The nanobody studied here covers a patch of β-sheet on a GFA family protein from Pseudomonadota. The patch mixes hydrophobic and polar side chains and is bordered by a loop and a short helical turn.

Target sequence: MVMSEQESRIWYGSCHCGQVKFTVITVLDKVVQCNCSICSKKGVLHHRVKPEQFQLLQGQEALQLYQFDTKEAKHWFCRHCGIHPFSNPRAAPDMISINVCCLDDFELDMVKPEVIPFDGRNWEAAVAKLNQQLNF

Starting nanobody: QVQLQESGGGLVQPGGSLRLSCAASGDINSLPIMGWYRQSPGKQRELVATITNKGGIYHVYSVKGRFTISRENAKNAWYLQMNSLKPEDTGVYYCHAVEPEARESWGQGTQVTVSS

Folding the sequences together gives this model.
Amino acid sequence: MVMSEQESRIWYGSCHCGQVKFTVITVLDKVVQCNCSICSKKGVLHHRVKPEQFQLLQGQEALQLYQFDTKEAKHWFCRHCGIHPFSNPRAAPDMISINVCCLDDFELDMVKPEVIPFDGRNWEAAVAKLNQQLNF
Amino acid sequence: QVQLQESGGGLVQPGGSLRLSCAASGDINSLPIMGWYRQSPGKQRELVATITNKGGIYHVYSVKGRFTISRENAKNAWYLQMNSLKPEDTGVYYCHAVEPEARESWGQGTQVTVSS
Repeated sequence: MVMSEQESRIWYGSCHCGQVKFTVITVLDKVVQCNCSICSKKGVLHHRVKPEQFQLLQGQEALQLYQFDTKEAKHWFCRHCGIHPFSNPRAAPDMISINVCCLDDFELDMVKPEVIPFDGRNWEAAVAKLNQQLNF
Repeated sequence: QVQLQESGGGLVQPGGSLRLSCAASGDINSLPIMGWYRQSPGKQRELVATITNKGGIYHVYSVKGRFTISRENAKNAWYLQMNSLKPEDTGVYYCHAVEPEARESWGQGTQVTVSS
């Protein structure tokens, strides 16, 4: 077996009430744990993907946008149940950051992704290192 | 619910080529994901390739550079061009679709055998 080969799969995700549904085609190998104010309150683990890896299947009308401060990051949440299933991150605004806890089959202890800490409280100093670690 | 039917499987020598076709019963422009899976003997069904209605294309690493997924909206069909076939590509190939409400549709499968 070649240890360097990992295969993508289709991951199905949803908010809690089920009105927002999406897919992500990815190898779920890395997650980012950001300590900034909104990520700390969400309790989120992020997995960044390109737009072509992501498909919103339903729930566009249930999604609401939240922005603050510089309004560069776009935080999407289901207005009915309050779950934040994904965002467009400030560090890569053309990408999608998936809340991996919204992936229906995700269990951290089974998937065992590399957990990359990100010091979002010192964003400008930390962002170059993060982008290098994610290989984007 | 869309109905799917594969065609184009068969027996081929290593290094050969096959082209699989998936015919869909409805308009494929409305399908978020169209794809191909395969099931090798004694293994679980695994993803091979996808194409999205936004034009995103993905091939799993083991077939990248050898297989090419494509679609033809006017014929409500998508295809898997399989080049440089290896014995480990042997299996039953299924076309697969994800509908807007996350419902999955599967074809019945077509056998591909790569044998020297």

All structures and binding effects described here are computed, and only experiments could confirm them. Residues are numbered sequentially along each chain, not by an antibody scheme.

At the start, the binder's CDR1 loop meets target Ile10, Thr23, Gln55 and Leu57. CDR2 meets target Ser8, Ile25 and Gln55, CDR3 covers Tyr12 and Leu57, and the framework lies around the target's Glu7. Each design mutates the baseline, meaning the best sequence so far.

G56T raises this binder's predicted affinity. Gly56 in CDR2 only grazes target Glu52, whereas threonine supplies a side chain that rests against it, probably filling unused space. This design becomes the baseline.

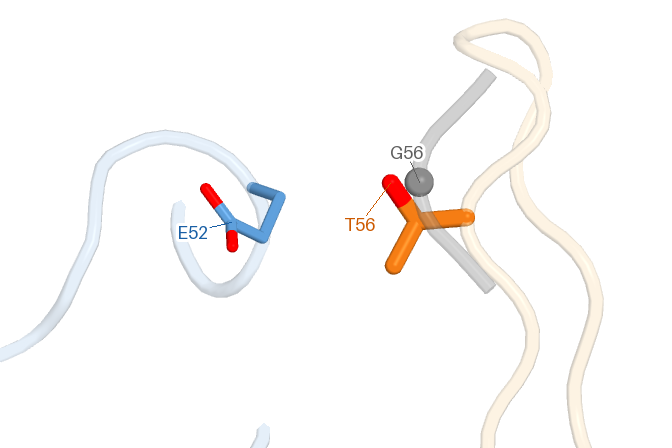
G56T beside target Glu52, with the old residue in gray, the new side chain in orange and the target in blue. Only one of the repeated predictions is pictured each time, with dashes for its possible hydrogen bonds; the text follows the consensus of the predictions, so the two can differ.

I33S/N53H/T56W versus the baseline gives the baseline a large predicted advantage. No reliable bound arrangement emerges. Serine may be too small and polar to replace binder Ile33 against target Ile10 and Thr23, and tryptophan may crowd target Glu52.

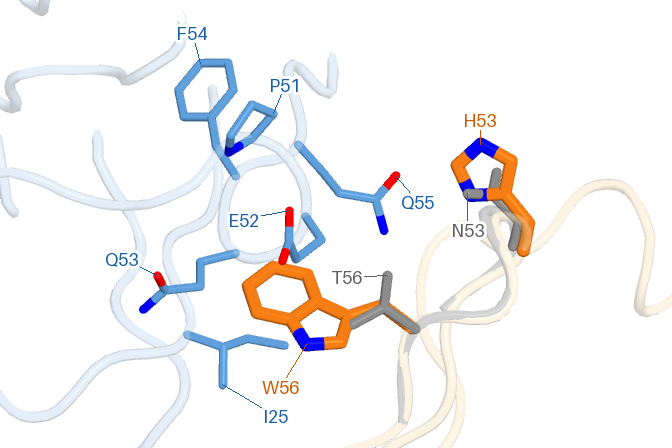
T56W and N53H overlaid on the earlier pose, near target Glu52, Gln53 and Gln55.

In summary, P32N/M34L/T52N is a predicted setback. Binder Asn52 gains a hydrogen bond to target Gln55, but position 32 loses its backbone bond to that residue, and binder Ile33 leaves target Ile10. Position 34 has no consistent contact either way. The losses may outweigh the gain.

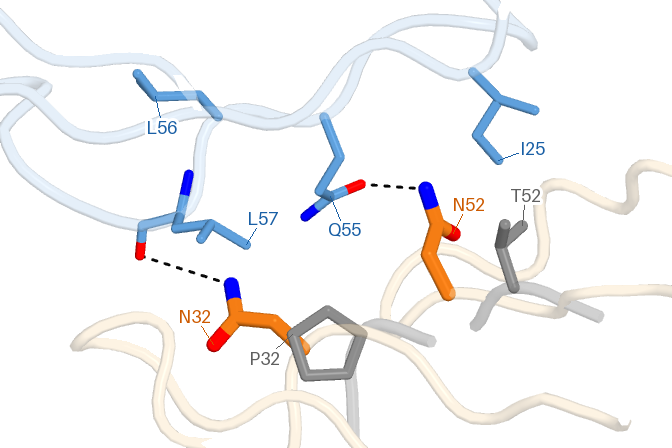
P32N and T52N near target Ile25, Gln55 and Leu57.

Applied to the baseline, P32K/T52N/P100A favors modelled binding. The same exchange of hydrogen bonds occurs and the Ile10 contact again goes, but now binder Ile33 gains contact with target Gln55, and binder Val98 with target Leu57. Binder Lys32 also lies against Leu57, while Ala100 stays peripheral. Since T52N appears in both designs, the other mutations must make the difference. All three carry forward.

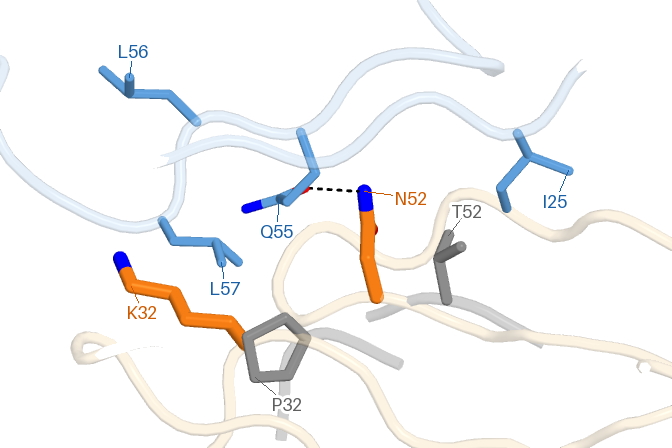
P32K and T52N near target Ile25, Gln55 and Leu57.

I57P leaves predicted affinity about unchanged. The CDR2 proline just brushes target Glu52, where isoleucine had no lasting contact, and binder Asn53 loses a hydrogen bond to target Gln55. The baseline stays.

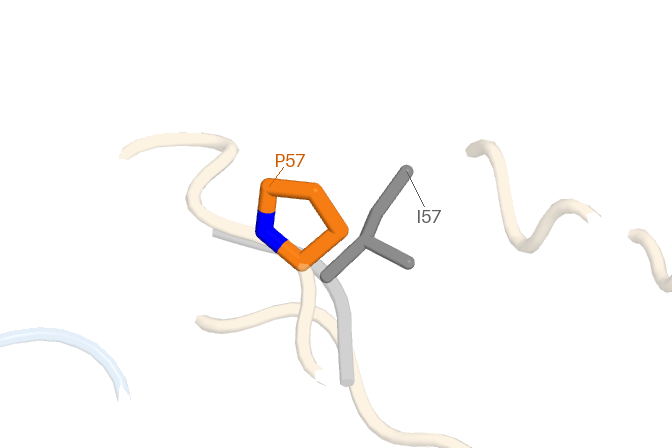
I57P, with no target residue close enough to draw.

Comparing K32Y with the baseline, the computed advantage goes to the baseline. Tyrosine retains contact with target Leu57 and adds Gln55, but binder Ile33 loses Gln55. The ring may be displacing its neighbor, so an added contact need not be a net gain.

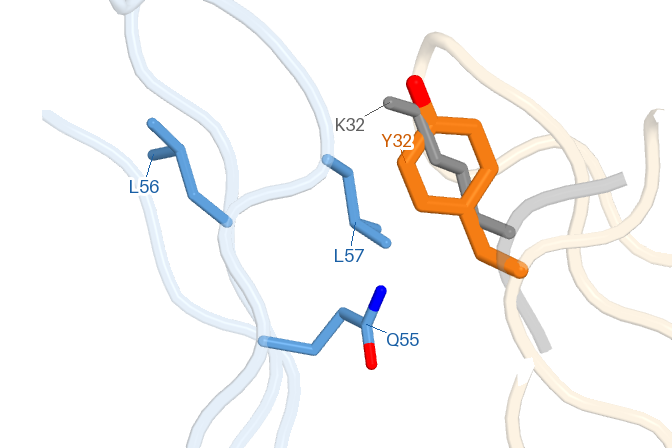
K32Y beside target Gln55, Leu56 and Leu57.

K32H/T50L amounts to a large predicted setback. Binder His32 hydrogen-bonds to target Gln55 and the Leu56 backbone, while position 50 moves from target Ile25 to Ile10. The nanobody shifts, gaining bonds to the target backbone at Pro51 and Glu52 but losing those from binder Asn52 and Asn53 to Gln55. The new bonds apparently cannot compensate.

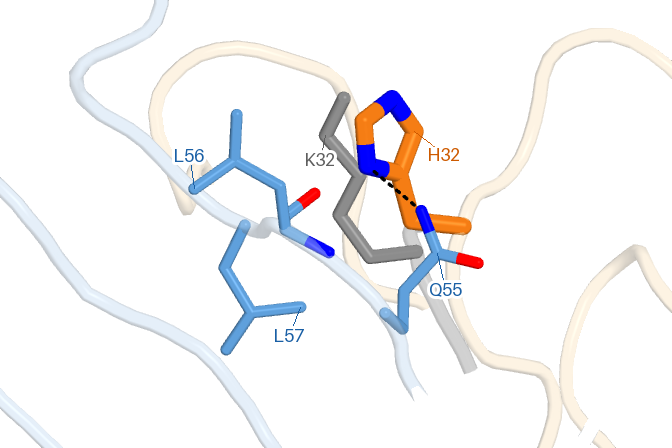
K32H beside target Gln55, Leu56 and Leu57.

Applied to the baseline, N52D strongly disfavors predicted binding, leaving no dependable pose. Binder Asn52 hydrogen-bonds to target Gln55. Aspartate has nearly the same shape but is charged and lacks a side-chain donor, which suggests that the neutral amide matters.

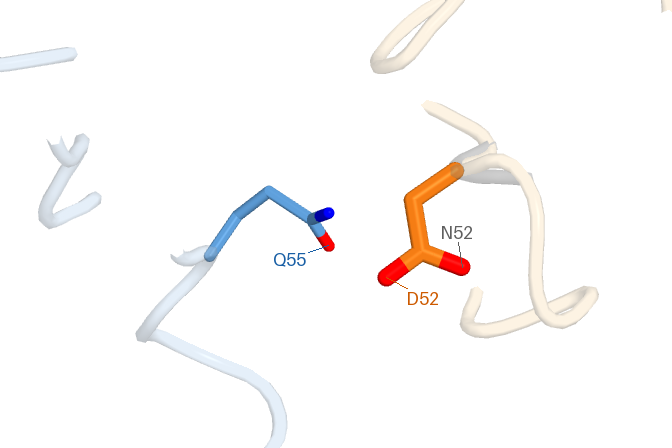
N52D overlaid on the earlier pose, beside target Gln55.

I33Y/E99V sharply lowers expected affinity, and the binder's placement becomes uncertain. Binder Ile33 sits against target Thr23 and Gln55, where tyrosine may not fit. Binder Glu99 only skims target Leu57, though replacing it could also disturb CDR3.

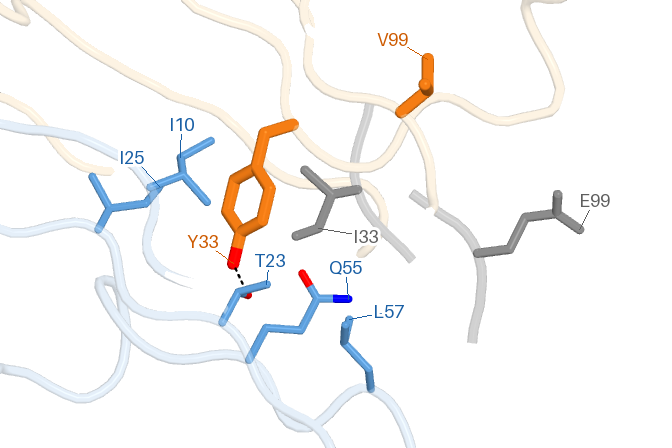
I33Y and E99V near target Thr23, Gln55 and Leu57.

I33E/H96L/A100R versus the baseline comes out heavily for the baseline in the prediction, with no trustworthy complex to inspect. Binder His96 and Ala100 hardly reach the target. A charge at position 33, near the sheet's hydrophobic side chains, is a plausible cause but is not isolated here.

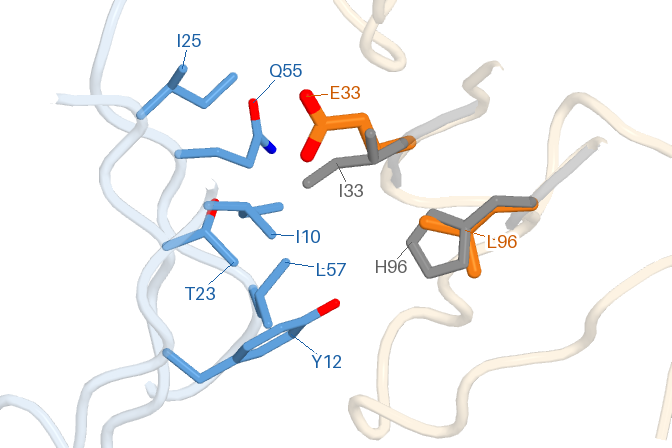
I33E and H96L overlaid on the earlier pose, near target Ile10, Tyr12 and Thr23.

In summary, N29S/I57P/V98I is a predicted improvement. In CDR3, Ile98 keeps valine's contacts with target Tyr12 and Leu57 and, one carbon larger, also reaches Ile10. Binder Tyr58 gains target Gln53, while binder Asn53 loses its bond to Gln55. Position 29 makes no regular contact and I57P alone was neutral, so fuller hydrophobic packing is the likeliest explanation. All three mutations join the baseline.

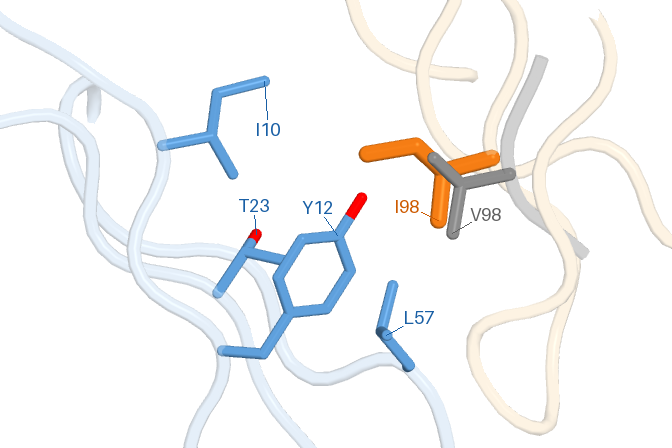
V98I among target Ile10, Tyr12, Thr23 and Leu57.

Applied to this baseline, T50I/I98L strongly disfavors computed binding, and no convincing pose is found. Isoleucine adds bulk where binder Thr50 meets target Ile25, and leucine moves the branch point of the side chain at 98. Either could spoil a close fit despite being hydrophobic.

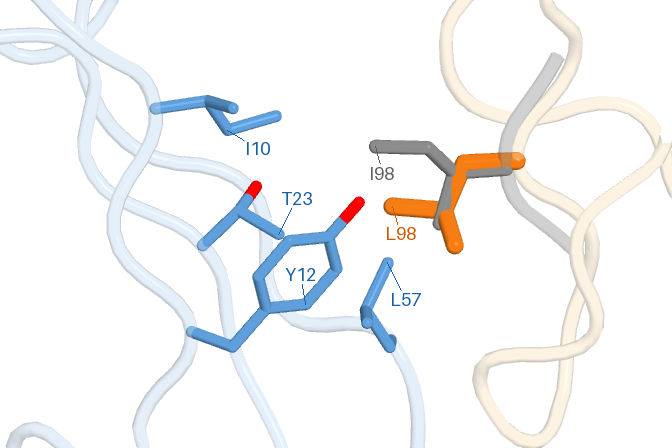
I98L among target Ile10, Tyr12, Thr23 and Leu57.

A102I/E104D greatly lowers predicted affinity. In CDR3, Ile102 extends alanine's contact with target Tyr12 to Lys21 and Leu57. The shorter Asp104 still hydrogen-bonds to Tyr12 but no longer lies against it. These contacts do not explain so large a drop.

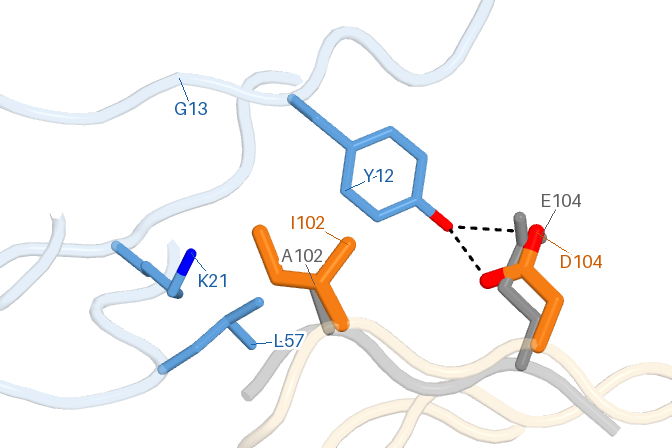
A102I and E104D near target Tyr12, Lys21 and Leu57.

Between I33V/E99D and the baseline, the modelled advantage goes to the variant. Binder Val33 keeps target Gln55 but gives up Thr23, and Asp99 remains marginal. Further along CDR3, the Ala100 backbone and Glu101 both gain hydrogen bonds to target Gln58. The shorter side chains may let the loop settle closer, and both carry forward.

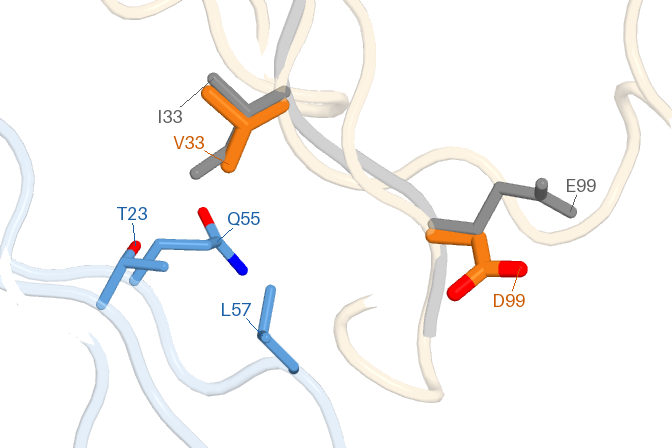
I33V and E99D near target Thr23, Gln55 and Leu57.

S30R/L31F/K32I adds up to a predicted setback. CDR1 positions 30 and 31 still make no lasting contact, and Ile32 touches target Gln55 as well as Leu57. Binder Glu101 loses its bond to target Gln58, which may contribute.

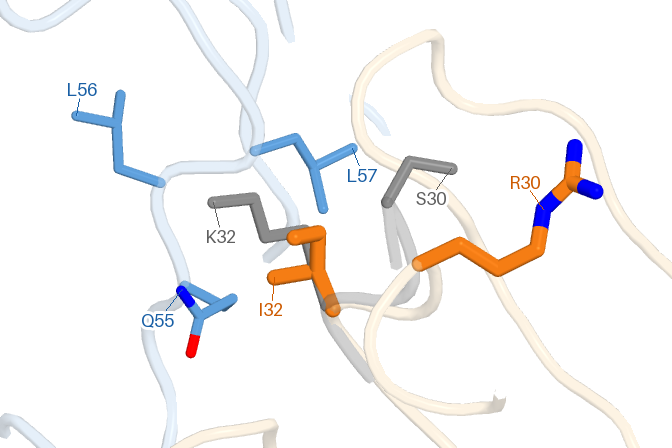
K32I and S30R, shown with target Gln55, Leu56 and Leu57.

Introduced into the baseline, K32N/N52T strongly disfavors expected binding. The nanobody cannot be placed reliably. The mutations replace both the lysine lying on target Leu57 and the amide bonded to target Gln55, so either loss could matter.

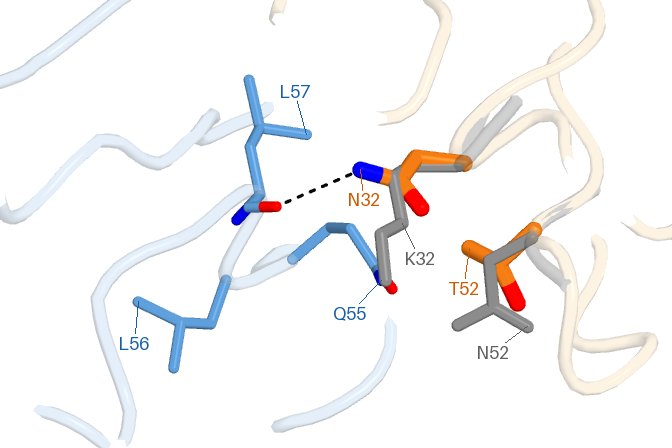
K32N and N52T near target Gln55, Leu56 and Leu57.

T50M/Y58A/A100G lowers modelled affinity steeply, again without a clear pose. Binder Tyr58 hydrogen-bonds to target Ser8 and spans Ile25 and Gln53, a reach that alanine lacks. Methionine may also crowd target Ile25, and glycine may loosen CDR3.

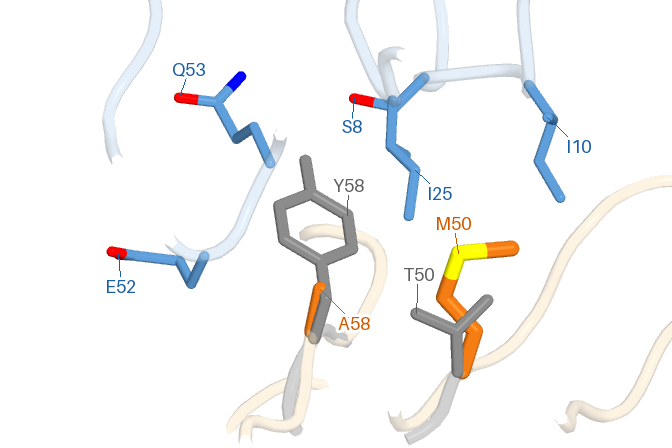
Y58A and T50M overlaid on the earlier pose, near target Ser8, Ile25 and Gln53.

E101G versus the baseline is roughly a tie in predicted binding. Glycine only brushes target Lys21 and Gln58, and both CDR3 hydrogen bonds to Gln58 vanish. Those bonds therefore seem dispensable, which cautions against using them alone to explain the earlier results. The baseline keeps Glu101.

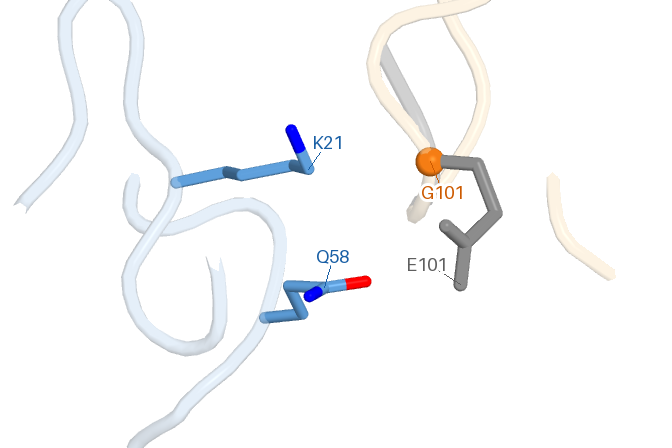
E101G near target Lys21 and Gln58.

The best design overall is N29S/P32K/I33V/T52N/G56T/I57P/V98I/E99D/P100A. It is predicted to bind far better than the starting nanobody, and its interface is modelled with confidence.

Final sequence: QVQLQESGGGLVQPGGSLRLSCAASGDISSLKVMGWYRQSPGKQRELVATINNKGTPYHVYSVKGRFTISRENAKNAWYLQMNSLKPEDTGVYYCHAIDAEARESWGQGTQVTVSS

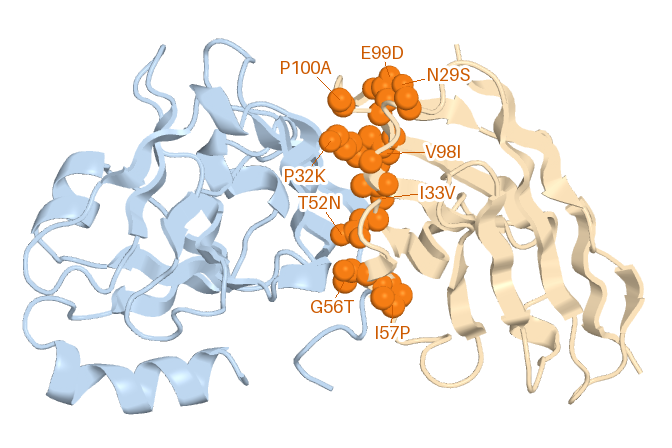
The final complex, with the target in pale blue, the binder in pale orange and side chains that differ from the start as orange spheres.

On this target, the predictions favor closely fitted hydrophobic side chains over the sheet: binder Ile98 across target Ile10, Tyr12 and Leu57, a compact valine at 33, and Lys32 along Leu57. Around these they favor polar partners, with binder Asn52 bonding to target Gln55 and binder Thr56 resting on target Glu52. The best design also retains binder Thr50 and Tyr58 at target Ile25, binder Ala102 and Glu104 at target Tyr12, and framework hydrogen bonds to target Glu7.

The clearest things to avoid in the binder are aspartate at 52 and tyrosine at 32, each tested alone. Combined mutations also argue, less directly, against polar or aromatic residues at 33, larger ones at 50, leucine at 98, removing the ring at 58, and enlarging 102 while shortening 104. Fit appears to count for more than extra contacts.